# Mutating a nanobody against a winged helix-turn-helix protein

The target is a winged helix-turn-helix DNA-binding domain containing protein.

Target sequence: MVGPGLTPTDTANVLFQAWTRPFAIQSDFARLNAAVIAMAASDGLITTRLAAGLYGRRWLITPTGLRRLYVLWAEHGGQPETIEEPSDAE

Starting nanobody, numbered sequentially rather than by an antibody scheme: QVQLQESGGGLVQAGGSLRLSCAASGRTFSTEIMGWFRQAPGKEREFVATINLDSGTTYYTDSVKGRFTISRDNAKNTVYLQMNSLKPDDTAVYYCAAITARDVRGGGIDIYFYWGQGTQVTVSS

All structures and changes in binding described here are computational predictions, not experimental observations.

1. Per the model, Y112P probably lowers affinity for the target a great deal. In the starting design, our first parent, Y112 of CDR3 rests against target P86; with proline there, the nanobody cannot be placed reliably. Proline removes the aromatic ring, but it also restricts the backbone and lacks an amide hydrogen, so the damage may lie in the shape of the loop.

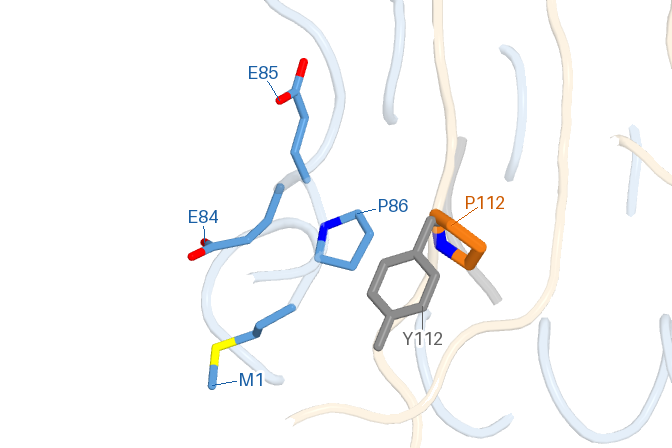
Y112P laid onto the parent's pose near target E84, E85 and P86, with the old side chain gray, the new one orange and target residues blue. Dashes in these pictures mark polar contacts in a single prediction; the discussion ignores those that don't recur across predictions.

2. Carrying I99R and G106Y, the modelled complex appears far less stable than the parent. Both sites are in CDR3, where I99 lies against target F16 and W73 and G106 just grazes target D28. No dependable binding mode emerges. A charged arginine could be hard to bury against those rings, and tyrosine could hinder a turn that glycine allows, but the two effects cannot be separated.

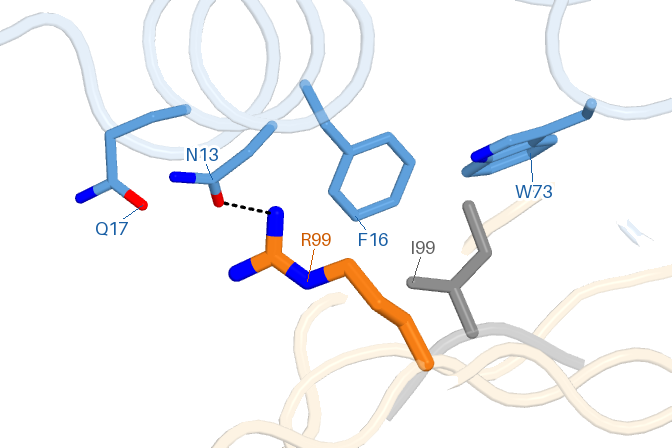
I99R with target N13, F16, Q17 and W73.

3. With I99V and I109N, the nanobody is predicted to bind much less readily. Valine shortens the side chain that meets target F16 and W73. Further along CDR3, I109 normally touches target F16, Q17 and F29 while its backbone hydrogen-bonds to target N13. The mutant has no convincing pose, plausibly because a smaller residue and a polar one together strip hydrophobic cover from target F16.

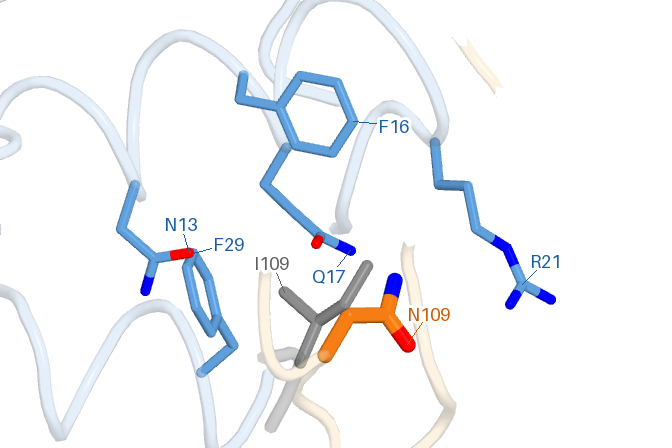
I109N among target N13, F16, Q17, R21 and F29.

4. The model suggests that F29P, E32I and R102D together lower affinity. In CDR1, position 29 makes no lasting target contact either way, and I32 touches target F16 as the glutamate did. In CDR3, D102 gives up the arginine's contact with target P86. Binder I33 picks up target T20, but binder R27 loses its salt bridge to target D88. The lost contacts may contribute, as may a proline that strains CDR1.

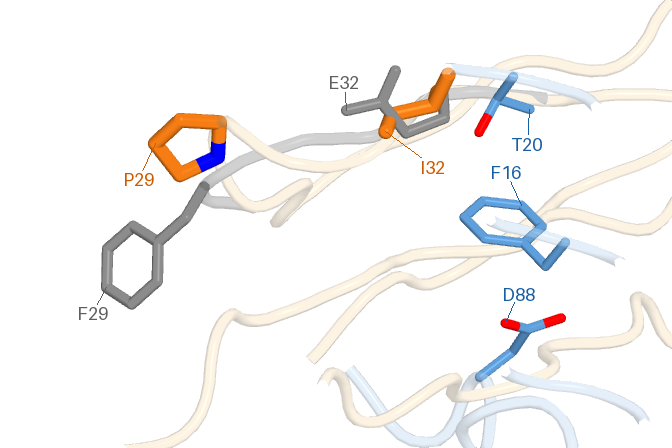
E32I and F29P with target F16, T20 and D88.

5. With I33V and Y112S, the computed complex appears more stable than the parent, and this mutant takes its place. The smaller V33 in CDR1 keeps target W19 and W73 and adds F16, while Y59 of CDR2 now reaches target W19. Serine at 112 lets go of target P86; binder R27 also loses its salt bridge to target D88, and binder A101 its contact with target F16. A closer fit on the aromatic helical surface may outweigh these losses, though neither mutation is tested alone.

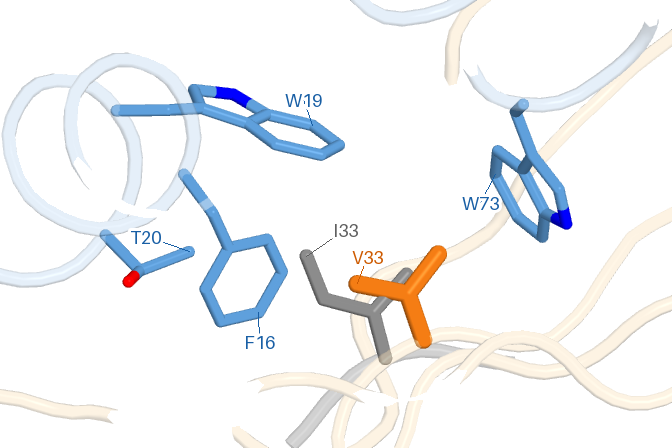
I33V beside target F16, W19, T20 and W73.

6. Given G106R and I111F, the nanobody is expected to bind far less readily. In the parent's CDR3, G106 skims target D28, F29 and L32, and I111 sits against target A12 and F16 with a backbone hydrogen bond to target N13. The model cannot settle on a placement for the mutant. Both mutations add bulk, so crowding where the loop meets the target is a reasonable guess.

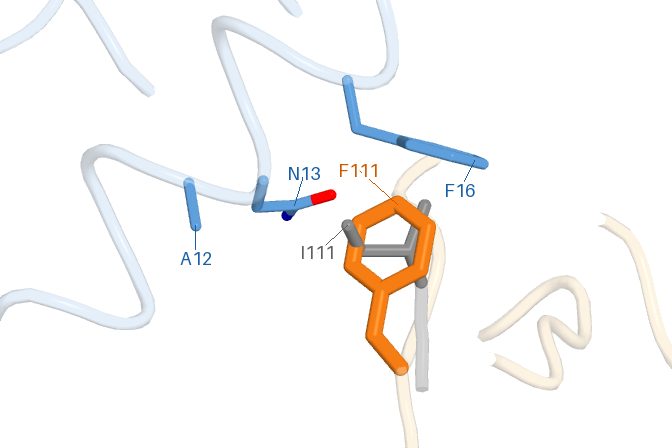
I111F next to target A12, N13 and F16.

7. By the model's estimate, F113Y alone reduces affinity sharply. F113 of CDR3 contacts target A12, W73 and H76; tyrosine keeps the latter two but trades A12 for G77. The only chemical difference is a hydroxyl, which may be awkward to accommodate in a largely nonpolar site between helices. Even so, the change in contacts is modest for so large a penalty.

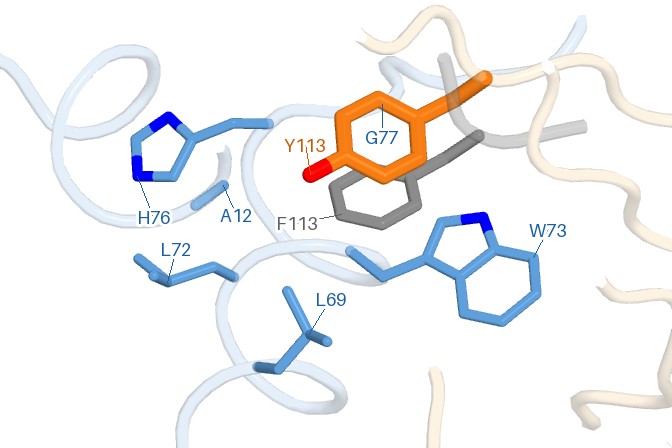
F113Y surrounded by target A12, L69, L72, W73, H76 and G77.

8. Bearing A97V and I99M, the predicted complex looks much less stable than the parent. These CDR3 positions both meet target W73, and I99 also meets target F16. The mutant yields no trustworthy structure. Since both replacements are hydrophobic, shape is the likelier problem: valine may overfill the alanine's space, or flexible methionine may fit less snugly than branched isoleucine.

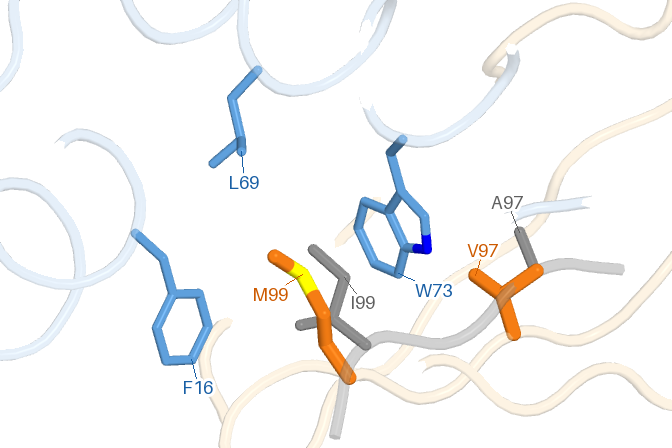
I99M and A97V with target F16, L69 and W73.

9. After G107N and F113M, the nanobody is predicted to engage the target far less readily. G107 in CDR3 only brushes target Q17 and F29, whereas binder F113 is seated against target A12, W73 and H76. The mutant's pose is too uncertain to read contacts from. Losing the flat ring at 113 could be responsible, and so could losing glycine's backbone freedom at 107.

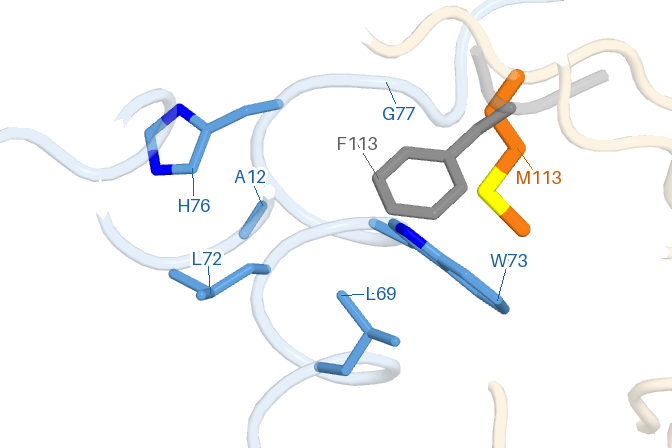
F113M amid target A12, L69, L72, W73, H76 and G77.

10. Per the model, E32K with V33I probably weakens binding. The parent's E32 lies on target F16 and forms a salt bridge with target R21; lysine keeps only the F16 contact. Restoring isoleucine at 33 retains target W19 and W73 but loses F16. Binder A101 gains target F16 and binder I109 gains target N13 and F29, apparently without making up for the changes in CDR1.

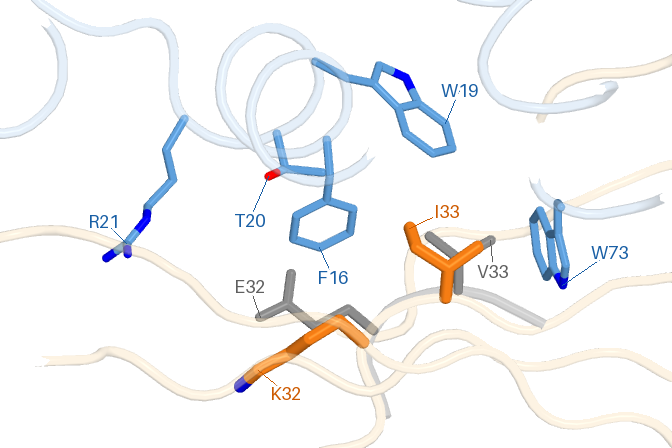
V33I and E32K facing target F16, W19, T20, R21 and W73.

11. Carrying just D110E, the modelled complex appears far less stable than the parent. This CDR3 residue makes only glancing contact with target N13, before and after. Elsewhere, binder A101 gains target F16 and binder F113 loses target A12. The charge is unchanged and the side chain is only one methylene longer; the contacts do not explain a loss of this size.

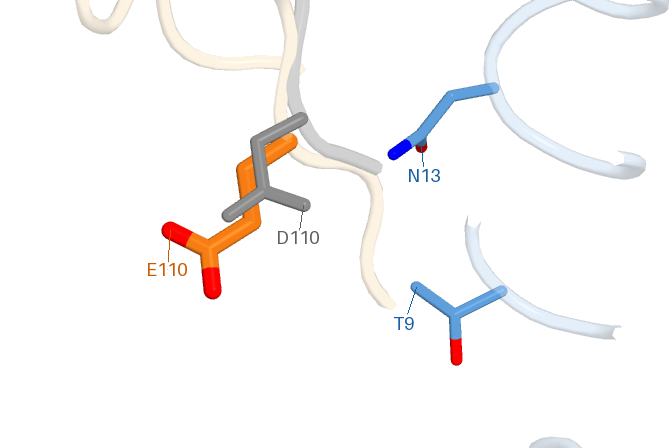
D110E near target T9 and N13.

12. With A98K, I109L and D110S in CDR3, the nanobody is expected to bind less readily. Position 98 stays at the fringe of target W73, and S110 loses the aspartate's faint contact with target N13. L109 keeps target Q17 and gains F29, but loses target F16, R21 and a backbone hydrogen bond to Q17. The nanobody shifts, bringing its T31 onto target F16 and T20 and its A101 onto F16. Meanwhile, binder E32 leaves target F16 and R21, and binder I111 loses its backbone bond to target N13. The new packing seems a poor exchange for those polar anchors.

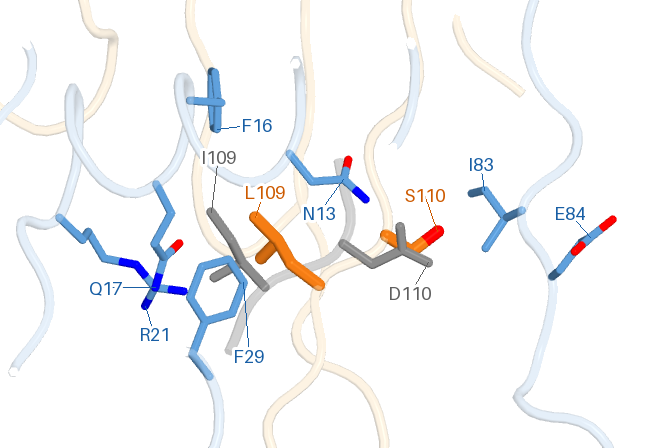
I109L and D110S with target N13, F16, Q17, R21 and F29.

13. The model indicates that N52L boosts affinity, and this mutant becomes the parent. In CDR2, N52 hardly reaches target T20, whereas leucine settles against target W19. Framework residue F37 also gains contact with target Y70. Here the credit belongs to a single mutation, and the likely reason is that a nonpolar side chain extends the cover that binder V33 and Y59 already give the tryptophan.

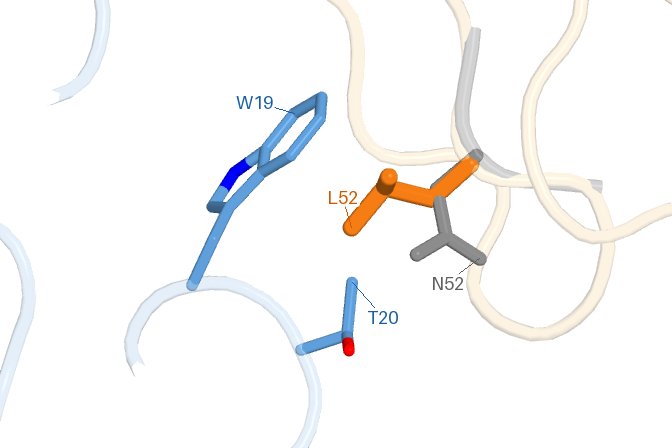
N52L beside target W19 and T20.

14. With A97E, G108Y and Y114P, the computed complex looks far less stable than the parent. In the parent's CDR3, A97 touches target W73, G108 lightly meets target Q17 and F29, and Y114 leans on target P80. No reliable arrangement is found for the mutant. Each mutation is suspect: a charge against tryptophan, a large ring in place of a loop glycine, and a proline at the loop's base.

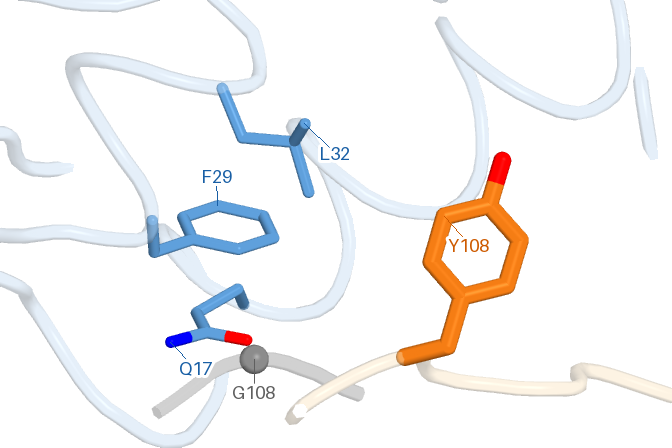
G108Y laid onto the parent's pose, near target Q17, F29 and L32.

15. Given D110E and F113Y together, the nanobody is predicted to bind less readily. In this parent D110 hydrogen-bonds to target N13, which glutamate only grazes. Y113 holds target W73 and H76 but again loses A12. Binder I109 gains contact with target N13 and F29, including a backbone hydrogen bond to N13. That might be why the pair costs less than either mutation did alone, although the parent also differs now, having L52.

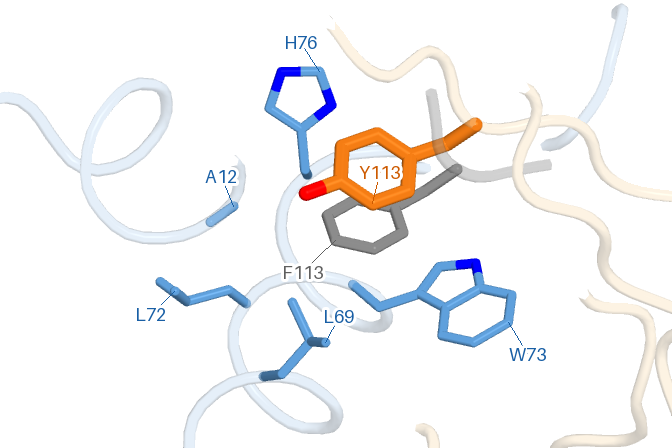
F113Y with target A12, L69, L72, W73 and H76.

16. Per the model, E32R, T57N and D110E together probably raise affinity, and all three are kept. R32 stays on target F16, hydrogen-bonds to target T20 and lies against target R21, an uneasy pairing of like charges. The old salt bridge from position 32 is gone, but D54 of CDR2 now forms one with target R21, perhaps offsetting the repulsion. Position 57 in CDR2 has no persistent target contact either way, and E110 forfeits the hydrogen bond to target N13. Binder I109 gains target F29, while binder V33 loses target F16. The rearrangement around R32 is the most plausible source of the gain, but nothing isolates it.

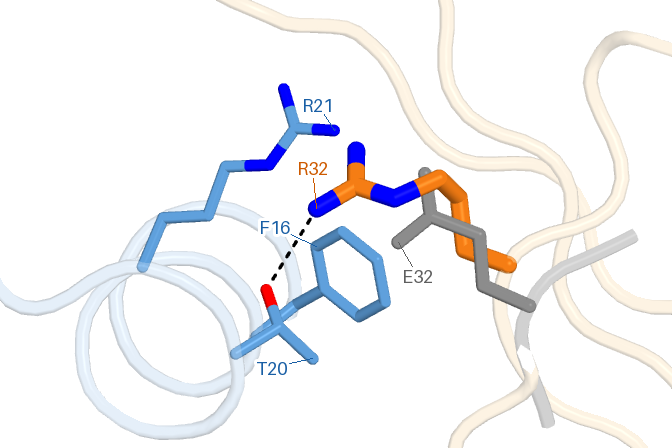
E32R with target F16, T20 and R21.

The best design overall is mutant 16, which carries E32R, I33V, N52L, T57N, D110E and Y112S. It is predicted to bind far better than the starting nanobody, and its interface is modelled with confidence.

Final sequence: QVQLQESGGGLVQAGGSLRLSCAASGRTFSTRVMGWFRQAPGKEREFVATILLDSGNTYYTDSVKGRFTISRDNAKNTVYLQMNSLKPDDTAVYYCAAITARDVRGGGIEISFYWGQGTQVTVSS

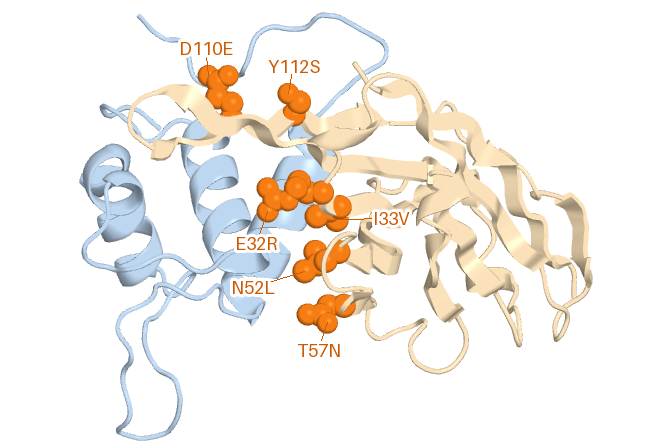
The whole final complex, with the target pale blue, the nanobody pale orange and the side chains that differ from the start as orange spheres.

The predictions favor a binder that closely covers the target's helical aromatics, F16, W19, Y70 and W73. Framework aromatics F37, F47 and W115, with T50 of CDR2, take the target's Y70 to A74 stretch. Target W19 is best served by valine at binder position 33, leucine at 52 and tyrosine at 59. In CDR3, the favored set is a small alanine at 97, isoleucines at 99, 109 and 111, and phenylalanine at 113, with backbone hydrogen bonds to target N13. At the polar edge, the predictions favor an acidic partner for target R21, and arginine at binder position 32 does well when binder D54 fills that role. Contacts with target P86 and D88 appear dispensable.

The predictions argue against a hydroxyl on binder F113 and a proline at 112. They also disfavor replacing the CDR3 glycines or changing the shape or polarity of the loop's hydrophobic residues, though most of that evidence comes from combined mutations. D110E is unfavorable alone, so its presence in the final design is no reason to copy it. The modelled gains come from preserving the hydrophobic core of CDR3 while CDR1 and CDR2 adjust around target W19, T20 and R21.